# Tuning a minibinder against a Chryseobacterium DUF3892 domain-containing protein

Target: MAHYAISGVWKDANGTITDYAIHTANKEKNTVDNPAKKYSKAEAIKLLDNSQNSAQTLLWNYTSKVWKWGTDIIVVATGTNKYLRTIQDGTVQDNLDHLINYTFVTNNMS

Starting binder: QNFRKSAAKFFKQLAKDKGYEQVFLNFAVQGKEAFEEFIKNFSPEEKKIAEELYKEFPAPGKIQ

Co-folded model of the target and the binder:
């Protein structure tokens, strides 16, 4: 079983997430590995659609200037389409859309 | 002091209110190689300011 952290996203011109910045993580030690790897949406879904893998968001607090664990991330299916969503207290939410948008530094991770 | 103002003007073109912070957070999670490539054509004074800003946005490690 492996754990991952998603710290940010890239978006296209329409505001649709295209890629995720994903770190390997150790939840027992409260650590993440660096650097992140840039996963396409399809690659991220494939990674987390495996029941052996788990993930959470990783949030930067601009006031305290530290990284904090966020919410759990799951794969959701609607018909043949799959997406990543966050889940908190049994409620599915789109909190990935609110992660740091890395698009300003396009192609530096590719 | 004038060299700092020149580099600040450059970063203002790249960022809105919090845009430069997102740039440096992206470099924090990418690793220093991507940052060094981004600044490779900066003047020595601009590189110094960029490197000081880079230190303000540490990569994740131990999580709260």
């Amino acid at each position: 079983m492996a754990h991952y952290a998603i710290s940010g996203v890239w978006k296209d011109a329409n505001g649709t997430i295209t890629d995720y910045a994903i770190h390997t993580a150790n939840k027992e030690k409260n650590t993440v590995d660096n650097p992140a790897k840039k996963y396409s949406k399809a690659e991220a879904i494939k990674l987390l659609d495996n029941s052996q893998n788990s993930a959470q968001t990783l949030l930067w607090n601009y006031t305290s200037k530290v990284w904090k664990w966020g919410t759990d991330i799951i794969v959701v299916a609607t018909g043949t389409n799959k997406y990543l969503r966050t889940i908190q207290d049994g409620t599915v939410q789109d909190n990935l859309d609110h992660l740091i948008n890395y698009t300003f530094v396009t192609n530096n991770m590719s | 002091q004038n060299f700092r103002k020149s580099a600040a003007k450059f970063f203002k073109q790249l960022a809105k209110d919090k845009g430069y912070e997102q740039v440096f957070l992206n470099f924090a999670v990418q690793g220093k190689e991507a940052f060094e490539e981004f600044i490779k054509n900066f003047s020595p004074e601009e590189k110094k300011i960029a490197e000081e800003l880079y230190k303000e946005f540490p990569a994740p490690g131990k999580i709260q």

The site combines target strands carrying Val32, Leu58, Trp60 and Trp67 with a loop carrying Ile100, Tyr102, Phe104 and Val105. The 64-residue binder meets this largely hydrophobic surface with its second helix and its C-terminal tail. All structures and binding changes here are computed predictions, not measurements. Each mutant is made from, and compared with, the best design so far, which I call the parent.

## Helix 2 and the tail

With valine 29 to threonine, glutamine 30 to leucine and glycine 61 to serine, the binder is predicted to hold the target about as firmly as the parent. Thr29 keeps valine's shape and hydrogen-bonds to target Tyr102, while position 30 trades target Met109 for Trp10 and Tyr102. Ser61 keeps glycine's backbone bond. Binder Asn26 loses its bond to the target Tyr102 backbone, possibly offsetting any gain.

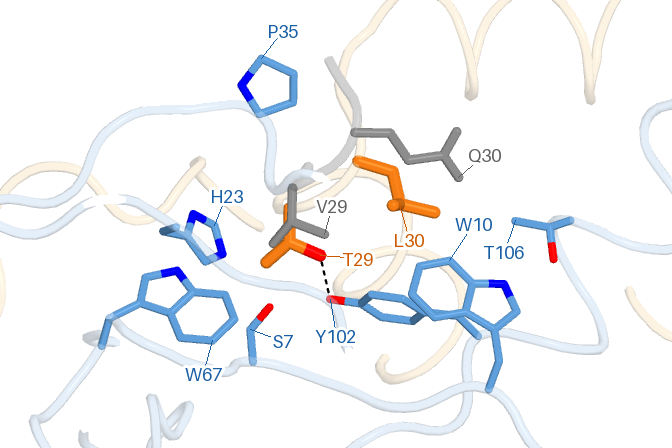
Valine 29 to threonine and glutamine 30 to leucine, old side chains gray and new orange, with target residues including Trp10 and Tyr102 in blue. Here and below, any dashes link polar atoms that lie close in one sampled model; the description keeps to bonds found in a majority of the models.

Combining glutamine 30 to tyrosine, glutamate 56 to tyrosine and alanine 59 to isoleucine compromises predicted affinity. This mutant cannot be placed reliably, so contacts offer no explanation. All three substitutions add bulk near the target, making crowding one possibility.

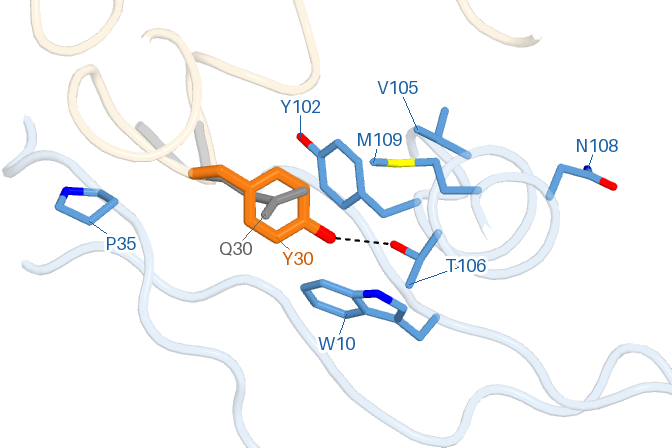
Glutamine 30 to tyrosine, with target Trp10, Tyr102 and Met109.

Swapping asparagine 26 to valine, glutamine 30 to leucine and isoleucine 63 to valine is expected to leave a roughly equal binder. Val26 gives up asparagine's hydrogen bond and lies against target Tyr102 and Phe104, while Leu30 meets target Trp10, Tyr102 and Val105. The shorter Val63 loses some packing but keeps its backbone bond to target Asn30.

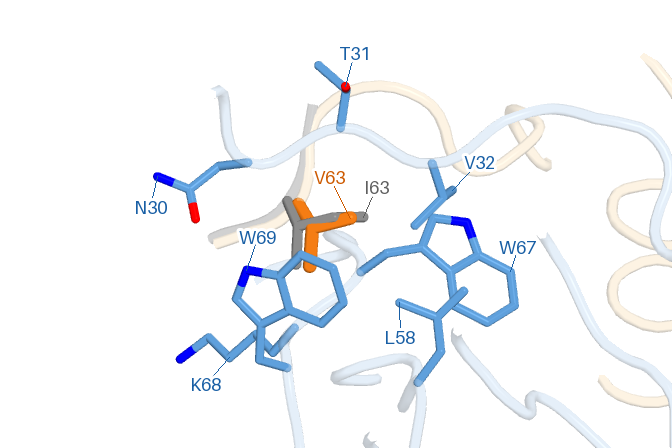
Isoleucine 63 to valine, among target Val32, Leu58 and Trp69.

Modelled engagement intensifies with asparagine 26 to valine, valine 29 to threonine and glycine 61 to asparagine, and this mutant becomes the parent. Val26 rests on target Tyr102 and Val105, and Thr29 again bonds to that tyrosine. Asn61 bonds to target Asn34 in place of glycine's backbone link to Val32, and binder Gln64 gains a backbone bond to target Trp69. Only Asn61 is newly tried, but the gain could depend on the combination.

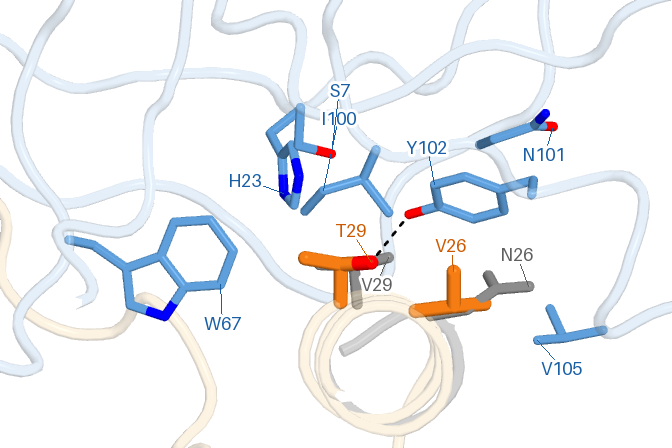
Valine 29 to threonine and asparagine 26 to valine, near target His23, Tyr102 and Val105.

## Helix 1 and the patch around target Trp60

Phenylalanine 10 to lysine leaves the predicted interaction essentially undisturbed. Neither side chain makes lasting contact with the target from this spot in helix 1, which probably explains the tolerance.

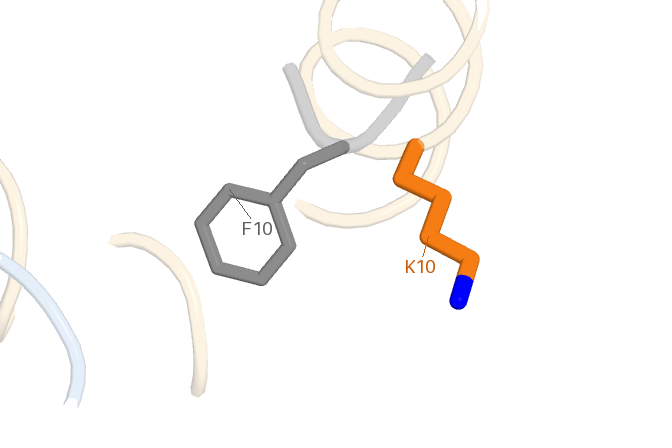
Phenylalanine 10 to lysine, with no target residue near enough to draw.

The leucine 25 to alanine mutant is predicted to bind less tightly than the parent. Leucine reaches from helix 2 to target Trp60, Tyr62, Trp67 and Ile100, whereas alanine reaches only Trp67. As the sole substitution, it suggests that this aromatic patch needs a sizeable hydrophobic side chain to fill it.

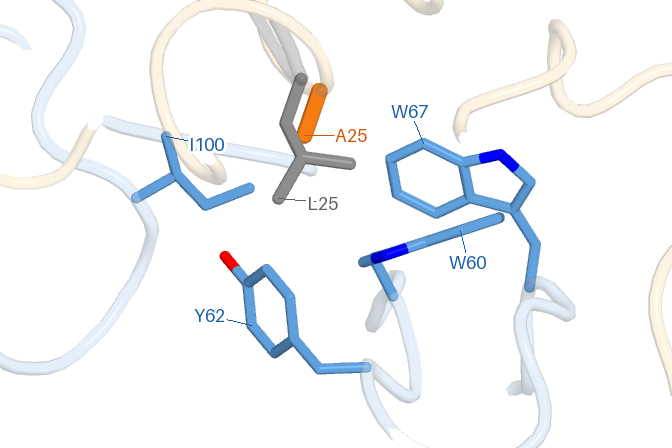
Leucine 25 to alanine, facing target Trp60, Tyr62, Trp67 and Ile100.

With phenylalanine 3 to serine, phenylalanine 57 to isoleucine and proline 60 to glutamate, the modelled binder holds the target far less firmly. No trustworthy bound structure emerges. In the parent, Phe3 has no stable contact, Phe57 leans on target Trp60, and Pro60 nestles among target Val32, Asn34, Leu58 and Trp67. A charge in that mostly nonpolar hollow is a plausible cause, though untested alone.

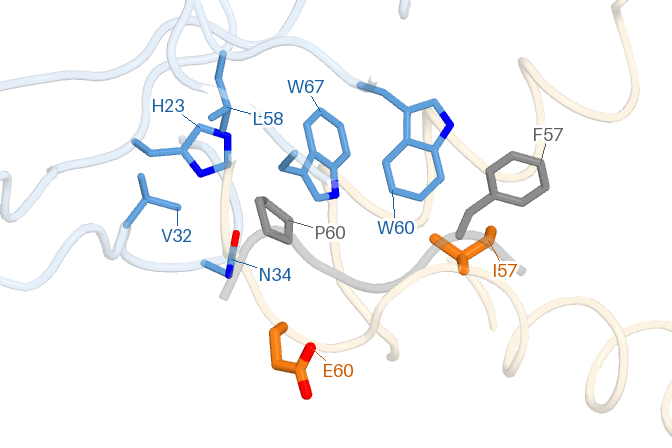
Proline 60 to glutamate and phenylalanine 57 to isoleucine, overlaid on the parent's pose beside target Leu58, Trp60 and Trp67.

## The ends of helix 2 and the tip of the tail

The glutamine 22 to glutamate substitution largely spares predicted affinity. Glutamate stays against target Ile100 but loses the contact with Phe104 and the bond to the Asn101 backbone, so those interactions seem to contribute little.

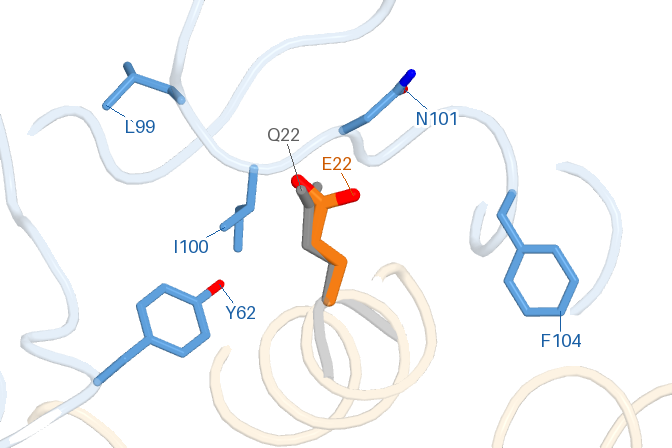
Glutamine 22 to glutamate, near target Ile100, Asn101 and Phe104.

Swapping valine 23 to glutamate, proline 58 to alanine and glutamine 64 to phenylalanine is expected to give a weaker binder. Positions 23 and 58 keep their partners, while Phe64 loses the backbone bond to target Trp69. That loss could matter, as could a charge beside target Val105 or a floppier tail without the proline.

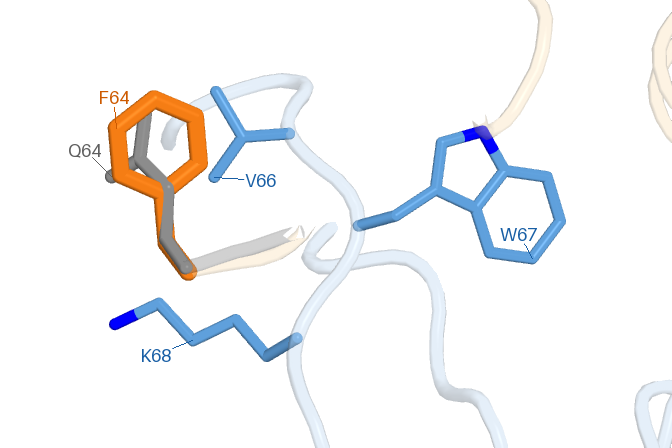
Glutamine 64 to phenylalanine, alongside target Val66, Trp67 and Lys68.

Computed engagement strengthens with glutamine 30 to leucine alone, making this mutant the parent. Where glutamine touched only target Tyr102, leucine also reaches Trp10 and Val105, probably burying more nonpolar surface. Binder Val26 shifts from target Val105 to Phe104, which binder Phe27 now meets too. Leu30 appeared earlier in two neutral mutants, so its benefit apparently depends on the accompanying residues.

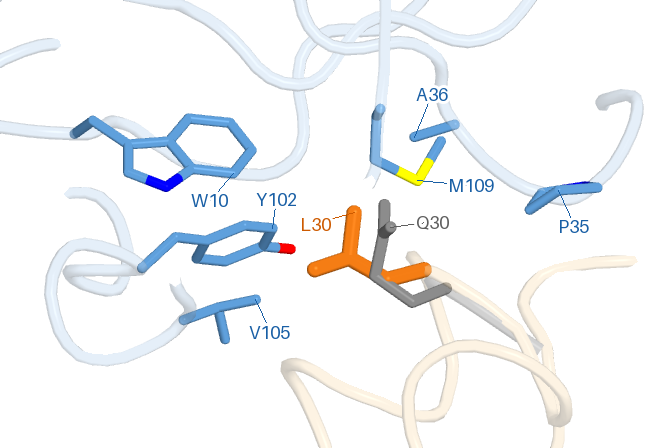
Glutamine 30 to leucine, among target Trp10, Tyr102 and Val105.

Valine 26 to tyrosine, glycine 31 to tryptophan and lysine 62 to leucine together severely undermine the predicted interaction. Tyr26 keeps target Tyr102 but exchanges Phe104 for Val105 and Thr106. Binder Val23 and Phe27 also lose target Phe104, as though the larger ring disturbs the helix's fit. Trp31 finds no lasting partner, and Leu62 touches target Asn30 but lacks lysine's bond to the target Lys29 backbone. Any of these could contribute.

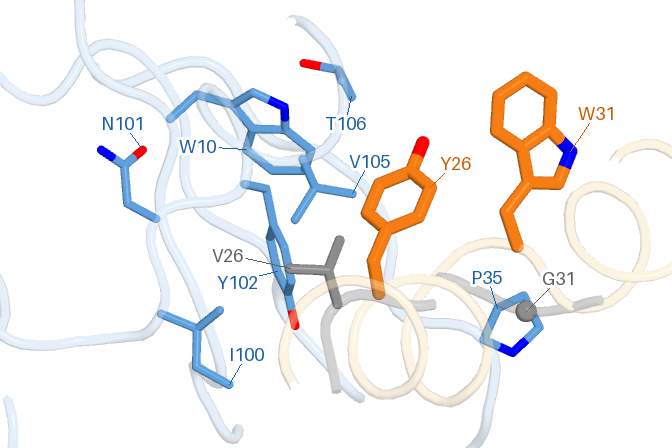
Valine 26 to tyrosine and glycine 31 to tryptophan, with target Pro35, Tyr102 and Val105.

## Around target Val32 and Asn34

The mutant with leucine 30 to valine, proline 60 to glutamine and isoleucine 63 to asparagine is predicted to bind far less tightly than the parent. Its placement is too uncertain to read contacts from. The parent's Pro60 and Ile63 both cover target Val32, Leu58 and Trp67, where polar amides probably fit poorly. Shortening binder Leu30 may add to the cost.

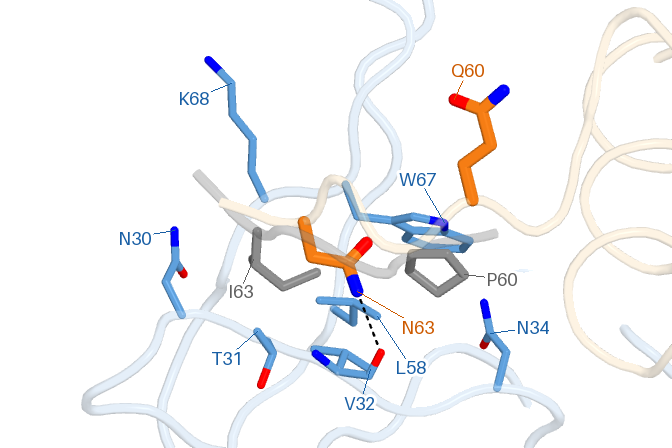
Isoleucine 63 to asparagine and proline 60 to glutamine, with target Val32, Leu58 and Trp67.

With alanine 59 to lysine, the modelled grip stays about as firm. Alanine only grazes target Asn34 and Trp67, while lysine settles against Asn34. Meanwhile binder Phe57 loses target Trp60, so the changes may cancel.

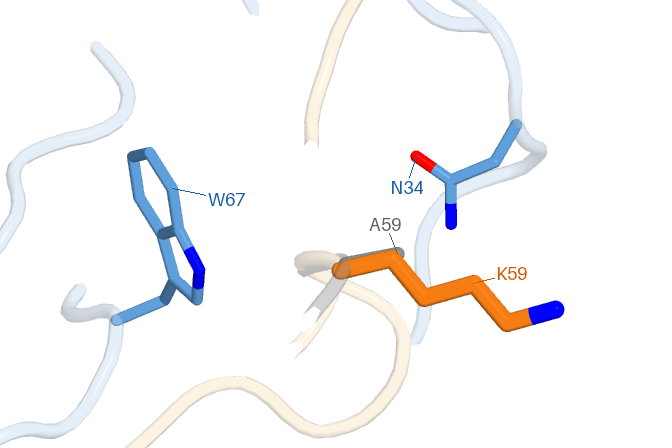
Alanine 59 to lysine, beside target Asn34 and Trp67.

Swapping valine 26 to threonine, alanine 34 to isoleucine and isoleucine 63 to valine is expected to give a stronger binder, and all three are carried forward. Thr26 keeps target Tyr102 and Phe104, and Ile34 reaches from helix 3 to target Met109, where alanine had no regular contact. Val63 sheds some packing but retains target Val32, Leu58, Lys68 and Trp69, while binder Phe27 loses target Val105. The added hydrophobic contact from Ile34 is an appealing explanation, but no mutant isolates it.

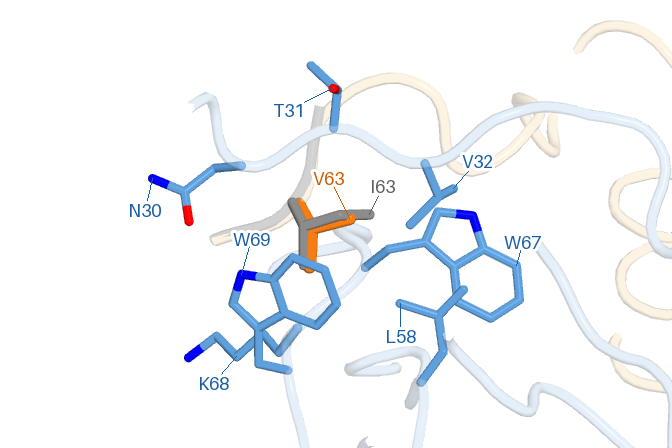
Isoleucine 63 to valine, with target Val32, Leu58, Lys68 and Trp69.

## The binder's N-terminal side

Predicted engagement persists about unchanged with phenylalanine 10 to lysine, glycine 19 to glutamine and glutamine 22 to methionine, so the parent stays. Met22 sits against target Ile100, which glutamine only brushed, and Gln19 remains uninvolved. Target Phe104 trades binder Thr26 and Phe27 for Lys10 and Leu14, apparently without net benefit.

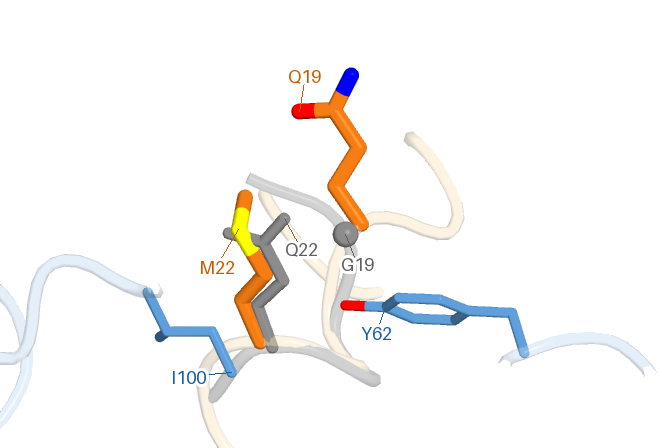
Glutamine 22 to methionine and glycine 19 to glutamine, with target Tyr62 and Ile100.

Asparagine 2 to histidine leaves the computed interaction much as it was and is not kept. Neither residue touches the target consistently from this N-terminal loop.

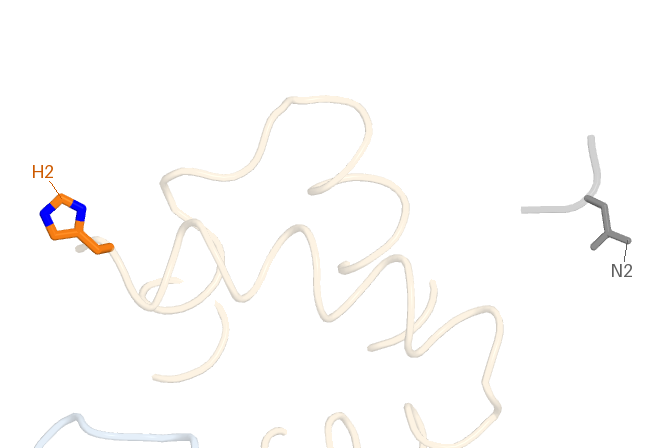
Asparagine 2 to histidine, with the parent overlaid on the mutant's pose and no target residue within drawing range.

## What the target wants

The best design carries asparagine 26 to threonine, valine 29 to threonine, glutamine 30 to leucine, alanine 34 to isoleucine, glycine 61 to asparagine and isoleucine 63 to valine. Its interface is confidently modelled, and its predicted binding is far better than the starting binder's.

Final binder: QNFRKSAAKFFKQLAKDKGYEQVFLTFATLGKEIFEEFIKNFSPEEKKIAEELYKEFPAPNKVQ

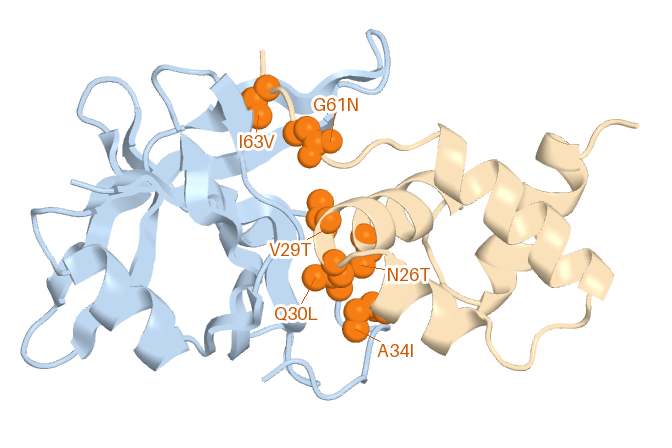
The final complex, target pale blue and binder pale orange, with side chains that differ from the start as orange spheres.

On helix 2, the predictions favor leucine at 25, against target Trp60, Tyr62, Trp67 and Ile100, and leucine at 30, against target Trp10, Tyr102 and Val105. Single substitutions support both. Evidence from combinations favors compact valine or threonine at 26, threonine at 29 to bond with target Tyr102, and isoleucine at 34 in helix 3 to reach target Met109.

In the tail, they favor keeping Pro60 and either valine or isoleucine at 63 over target Val32 and Leu58. The best design also bonds Asn61 to target Asn34 and preserves the tail's backbone pairing with target Asn30, Trp67 and Trp69. Binder positions 2, 10, 19, 22 and 59 tolerate the substitutions tried.

The predictions argue against trimming binder Leu25. With less certainty about the individual cause, they also disfavor polar or charged side chains at 60 and 63, bulky aromatics at 26, 30 and 31, and changes that loosen the tail's backbone pairing.